# Side-chain problems for a NapD minibinder

Target, the chaperone NapD from the Terrabacteria group (possibly a single domain): MVISSLVVETMPDRTDDVARELALREGVEVHETNGHKIVVTIEADTVDDSHDIASGFIGIEGVTGINLVYANFEDDPTLAEAGTR

Starting minibinder, 92 residues: SPARRAFERALAEIMWYLWQGLFNIDFKMQMGEGEEEFEEFLRELRRRLEQLSRETLETTLEMLERMAEKADPGLRRLIERAIEVVREVLAQ

Backbone model:
Amino acid sequence: MVISSLVVETMPDRTDDVARELALREGVEVHETNGHKIVVTIEADTVDDSHDIASGFIGIEGVTGINLVYANFEDDPTLAEAGTR
Amino acid sequence: SPARRAFERALAEIMWYLWQGLFNIDFKMQMGEGEEEFEEFLRELRRRLEQLSRETLETTLEMLERMAEKADPGLRRLIERAIEVVREVLAQ
Repeated sequence: MVISSLVVETMPDRTDDVARELALREGVEVHETNGHKIVVTIEADTVDDSHDIASGFIGIEGVTGINLVYANFEDDPTLAEAGTR
Repeated sequence: SPARRAFERALAEIMWYLWQGLFNIDFKMQMGEGEEEFEEFLRELRRRLEQLSRETLETTLEMLERMAEKADPGLRRLIERAIEVVREVLAQ
């Protein structure tokens, strides 16, 4: 299981609406909004699944940026297999 | 053992650099930017890889190859460029 932290940047007048849309996504939790930046976490089985979920944020009207800040990629089962061999 | 822990730390550090860099660059490329940042990323990646043991490099390559197999075409192209750099360093 991978937990990723991201900062989603928005247009000034879209921040609250984007935060609401993010909170509806499965595996996505909104933690904080500061100005036009929204801190979220994504819980997914793999880093690839996390990337797919985050890529979906681009389609939300008013999203202007996505920045991965942290992920525990070592807990990805596809990567753990490589790291133990 | 100290050697095993050093290997695990080095692997974690380089894999974090790869994942954060490749994902953030891919997000920018999906928005029509990021090409210059990608070239800078690859140059810094090479510098970092040249500091790693052969064992760490081989494991990094294996993990990148698995990521490329599952990635969508856009992200896969970026991962494949990173794989190329790892292989070049291994060939030195």

The site on NapD comprises a helical face from Val47 to Ile58, including acidic Asp48 and Asp52, a strand from Thr64 to Ala71, and loop and helical residues from Phe73 onward. The binder engages it mainly through helix 1, supported by helix 3. All structures and binding effects here are computed and would need testing by experiment.

Replacements are always in the binder. Each mutant is built from and compared with the incumbent, the best design so far, which stays unless outperformed.

## 1. Positions 4 and 23

Problem: What follows from Arg4 to Lys with Phe23 to Gln?

Solution: The modelled interaction gets much weaker. Phe23, in helix 1, rests against target Val47, His51 and Leu68, while Arg4 only grazes NapD. Glutamine probably covers this largely nonpolar patch poorly, though the mutant cannot be placed reliably.

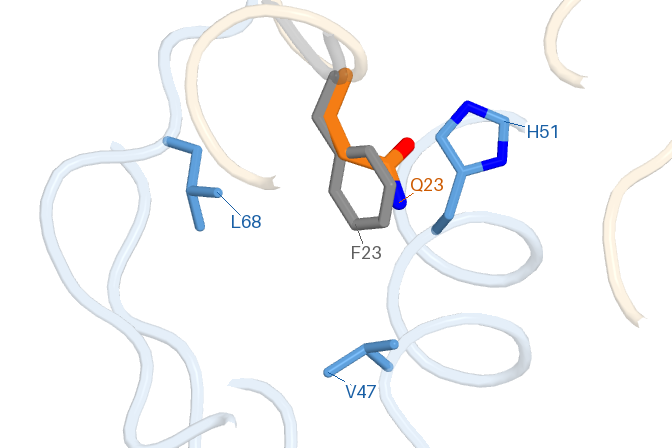
Phe23 (gray) to Gln (orange), overlaid on the incumbent's pose, with target Val47, His51 and Leu68 (blue). The close-ups each come from a single predicted structure, whose polar contacts are dashed; the text counts only contacts that most of the models share.

## 2. Positions 11 and 24

Problem: How does Leu11 to Ser with Asn24 to His fare?

Solution: It underperforms badly in silico, leaving no dependable pose. Leu11 is peripheral, but Asn24 touches target Asn67 and hydrogen-bonds to the backbone of target Leu68. A histidine ring may not reproduce that bond's geometry.

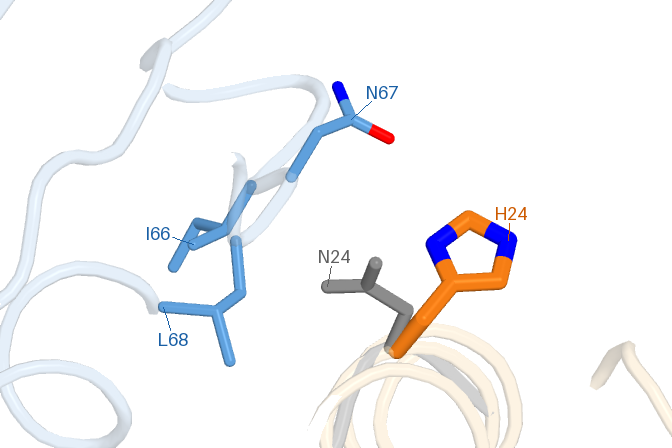
Asn24 to His, overlaid on the incumbent's pose, with target Ile66, Asn67 and Leu68.

## 3. Positions 27 and 72

Problem: What do Phe27 to Gly and Asp72 to Leu do?

Solution: They are predicted to diminish binding sharply. The binder's loop sheds a negative charge near target Asp52, but helix 1 loses the ring lying against target His51, Ala54 and Ile66. Placement is uncertain; glycine plausibly leaves a cavity and loosens the helix.

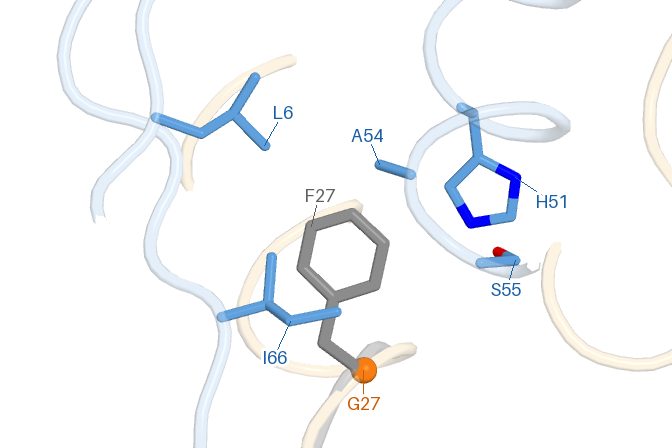
Phe27 to Gly, overlaid on the incumbent's pose, with target Leu6, His51, Ala54, Ser55 and Ile66.

## 4. Positions 27 and 62

Problem: What about Phe27 to Trp with Glu62 to Asn?

Solution: This pair is expected to reduce affinity greatly. Glu62, in helix 3, merely brushes target Ala82, so suspicion falls on tryptophan being too bulky between NapD's helix and strand. No trustworthy complex emerges to confirm this.

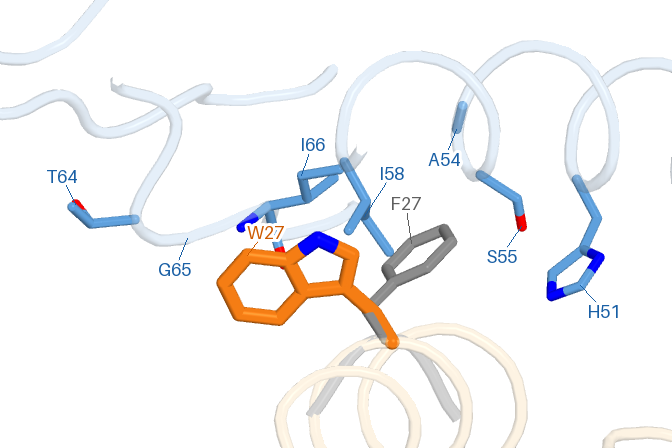
Phe27 to Trp, overlaid on the incumbent's pose, near target His51, Ala54, Ile58 and Ile66.

## 5. Positions 24 and 70

Problem: How do Asn24 to Val and Lys70 to Ser affect the design?

Solution: Predicted binding falls steeply, with no credible pose. Valine's side chain cannot hydrogen-bond to the target strand, and serine may fall short of target Thr78, which Lys70 reaches from helix 3. Either loss could matter.

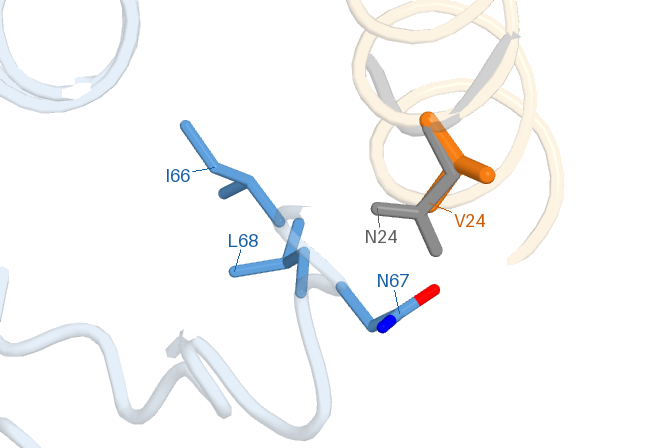
Asn24 to Val, overlaid on the incumbent's pose, with target Ile66, Asn67 and Leu68.

## 6. Positions 26 and 27

Problem: What results from Asp26 to Ser with Phe27 to Tyr?

Solution: The modelled interaction becomes far weaker and its geometry uncertain. Asp26 hydrogen-bonds to target His51, which shorter serine may miss. Tyrosine adds a hydroxyl that could be costly to bury near target Ile66.

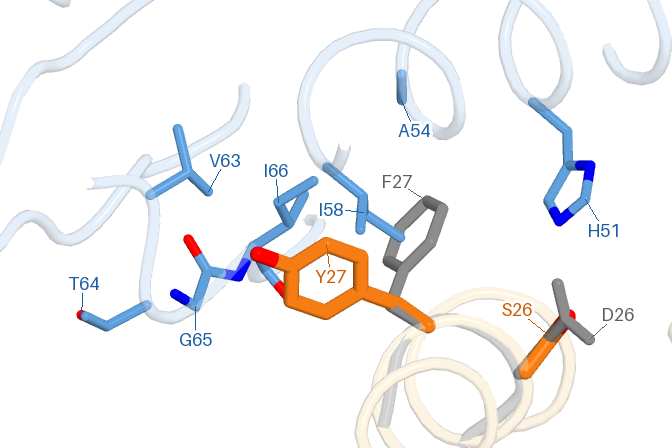
Phe27 to Tyr and Asp26 to Ser, overlaid on the incumbent's pose, near target His51, Ala54 and Ile66.

## 7. Positions 12 and 30

Problem: Where does Ala12 to Val with Gln30 to Phe rank?

Solution: It falls far below the incumbent in silico, without a reliable pose. Ala12 sits at the interface's edge, whereas Gln30 hydrogen-bonds to target Ser55 and leans on target Ile58. Phenylalanine cannot make that bond and may crowd NapD's helix.

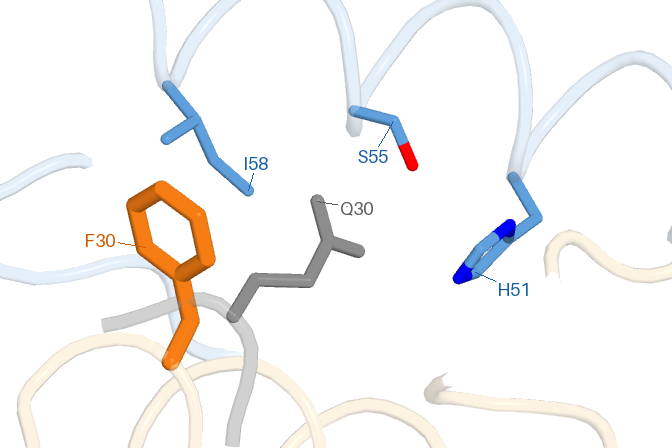
Gln30 to Phe, with target His51, Ser55 and Ile58.

## 8. Positions 70 and 72

Problem: What follows from Lys70 to Arg with Asp72 to Lys?

Solution: The pair is expected to enhance affinity, and this mutant becomes the incumbent. Arg70 keeps the contact with target Thr78 and adds a salt bridge to target Asp48. Lys72 turns a like-charge encounter with target Asp52 into another salt bridge. Charge complementarity probably explains the gain, though the two contributions cannot be separated.

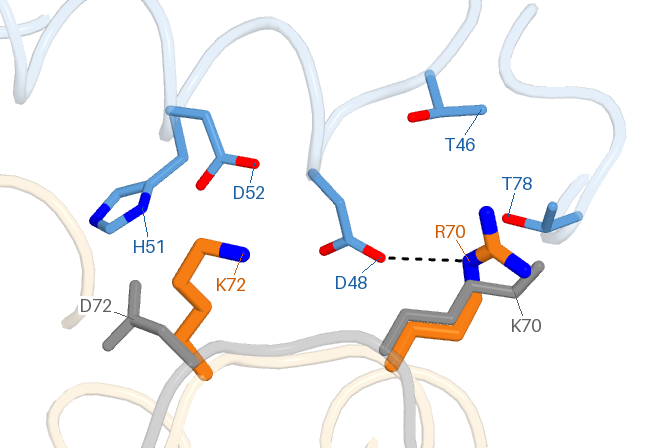
Lys70 to Arg and Asp72 to Lys, near target Asp48, Asp52 and Thr78.

## 9. Positions 16 and 30

Problem: How does Trp16 to Leu with Gln30 to Leu fare?

Solution: The modelled interaction gets weaker. Trp16 spans target Leu68 through Ala71 and Phe73, but Leu16 reaches only target Tyr70. Leu30 still meets target Ile58 while losing the bond to target Ser55. These losses apparently outweigh the contacts that helix 3 gains.

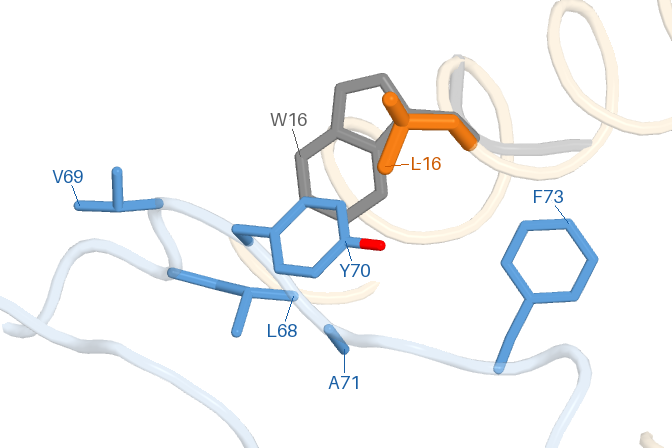
Trp16 to Leu, with target Leu68 through Ala71 and Phe73.

## 10. Positions 26 and 72

Problem: What do Asp26 to Asn and Lys72 to His do?

Solution: They are predicted to diminish binding severely, and no convincing pose remains. Histidine, mostly uncharged, probably forfeits the salt bridge to target Asp52. Neutral asparagine may also partner target His51 less well than aspartate.

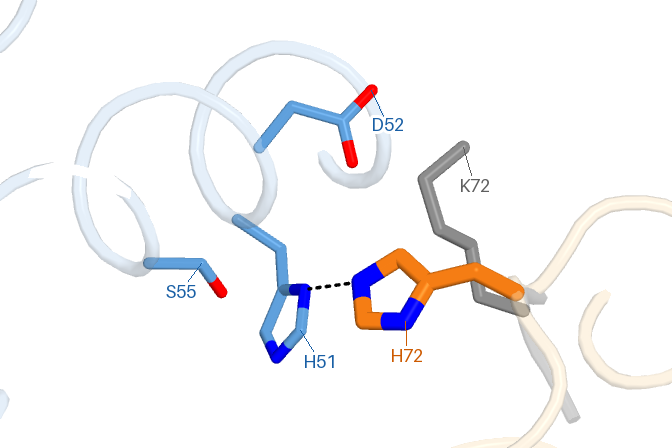
Lys72 to His, with target His51, Asp52 and Ser55.

## 11. Positions 15 and 31

Problem: What about Met15 to Phe with Met31 to Ser?

Solution: The mutant underperforms heavily in silico and cannot be positioned with confidence. Met31 lies across target Ile58, Thr64 and Gly65, a surface serine is probably too small to cover. Met15 has no consistent contact in the incumbent, leaving its role unclear.

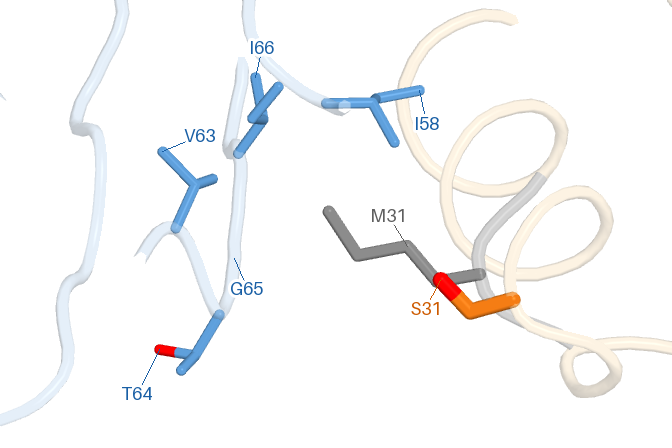
Met31 to Ser, near target Ile58, Thr64 and Gly65.

## 12. Positions 12 and 23

Problem: What results from Ala12 to Pro with Phe23 to Arg?

Solution: The modelled interaction gets stronger, and both replacements carry forward. Arg23 retains the contacts with target Val47, His51 and Leu68, presumably using its long hydrocarbon stem, and forms a salt bridge with target Asp48. Binder Gln20 gains a hydrogen bond to target Leu68's backbone. Pro12 loses alanine's faint touch on target Glu74, but could act through helix shape.

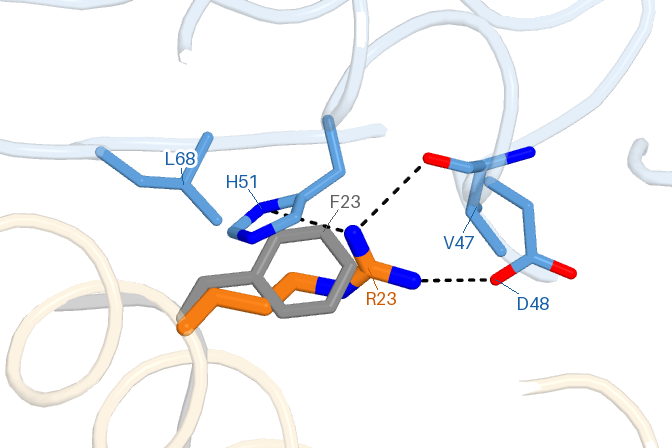
Phe23 to Arg, with target Val47, Asp48, His51 and Leu68.

## 13. Positions 16 and 19

Problem: How do Trp16 to Gln and Trp19 to Ile affect the design?

Solution: They are predicted to boost binding, giving a new incumbent. Gln16 gives up target Leu68, keeps target Tyr70 and Phe73, and hydrogen-bonds to target Ala71's backbone. Ile19 keeps target Phe73 but loses target Val47, and binder Gln20's bond disappears. The new backbone bond, impossible for leucine's side chain in mutant 9, may compensate for the smaller footprint.

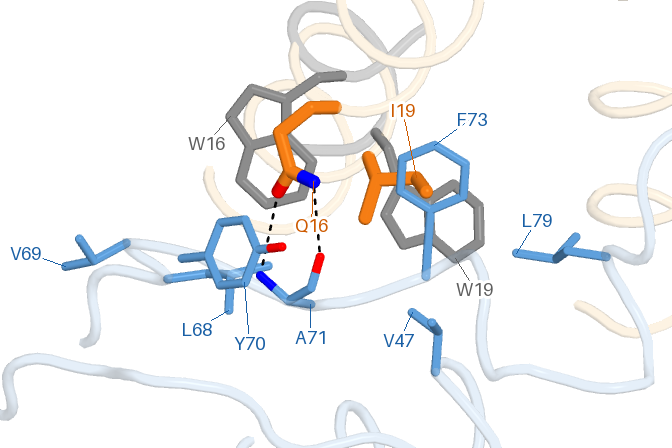
Trp16 to Gln and Trp19 to Ile, near target Val47, Tyr70, Ala71 and Phe73.

## 14. Positions 27 and 55

Problem: Where does Phe27 to Met with Glu55 to Trp rank?

Solution: It ranks far lower in silico, with its placement unresolved. Phe27 now touches target Leu6, His51, Ala54 and Ile66, and flexible methionine may fill this pocket less well. Glu55, in helix 3, has no lasting target contact to explain an effect.

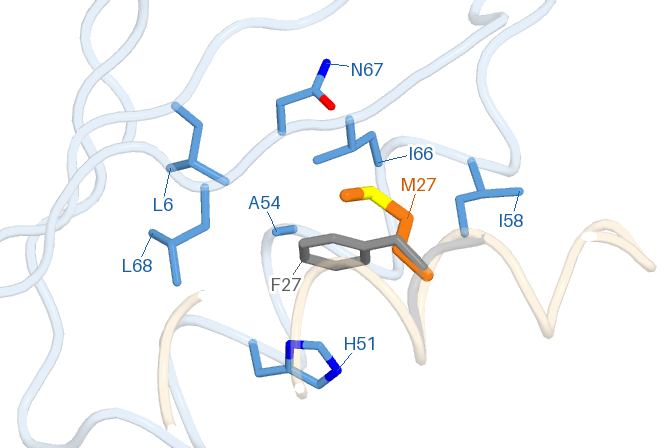
Phe27 to Met, overlaid on the incumbent's pose, near target Leu6, His51, Ala54 and Ile66.

## 15. Positions 12 and 31

Problem: What follows from Pro12 to Gln with Met31 to Arg?

Solution: Expected affinity drops greatly, and no dependable complex emerges. Pro12 only skims target Phe73 and Glu74, though removing it could reshape helix 1. Arginine's charge may be unwelcome where Met31 meets nonpolar target Ile58.

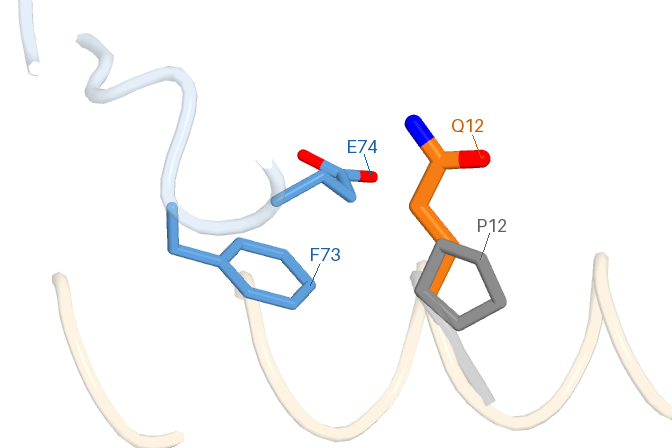
Pro12 to Gln, overlaid on the incumbent's pose, with target Phe73 and Glu74.

## 16. Positions 23 and 51

Problem: How does Arg23 to Phe with Gln51 to Gly fare?

Solution: It outperforms the incumbent in silico and replaces it. Phe23 still meets target Val47, His51 and Leu68, but binder positions 23 and 70 lose their salt bridges to target Asp48. Binder Glu62 and Leu75 gain contacts with target Ala82 and His51, respectively. Binder position 51, in helix 2, has no stable contact before or after. The contacts do not clearly explain the gain.

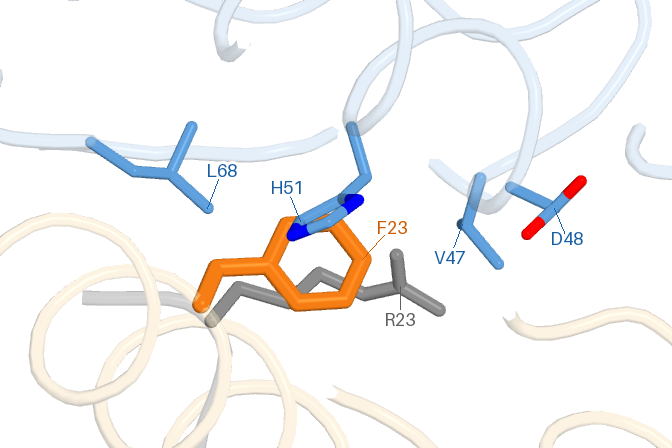
Arg23 to Phe, with target Val47, Asp48, His51 and Leu68.

## What NapD wants from a binder

Mutant 16 is the overall best, far outperforming the start in silico: SPARRAFERALPEIMQYLIQGLFNIDFKMQMGEGEEEFEEFLRELRRRLEGLSRETLETTLEMLERMAERAKPGLRRLIERAIEVVREVLAQ

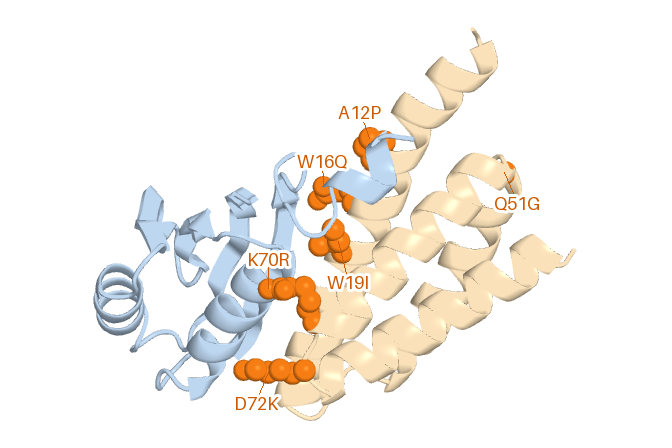
The final complex, with NapD pale blue, the binder pale orange and side chains differing from the start as orange spheres.

This binder carries forward Pro12, Gln16, Ile19, Gly51, Arg70 and Lys72. Replacements always come in pairs here, so individual preferences are inferences.

The predictions favor a binder helix with nonpolar side chains between NapD's helix and strand: Phe27, Met31, and phenylalanine or long-stemmed arginine at 23. Isoleucine suffices at 19 to meet target Phe73. They also favor polar partners alongside, with binder Gln16 and Asn24 bonding to the strand's backbone, and binder Asp26 and Gln30 to target His51 and Ser55. Positive side chains at binder positions 70 and 72 suit target Asp48 and Asp52.

The predictions argue against swapping the binder's Phe27 for glycine, methionine, tyrosine or tryptophan, placing glutamine at 23, shrinking or charging position 31, disturbing the hydrogen bonds at 24, 26 and 30, or facing NapD's acidic patch with another negative charge.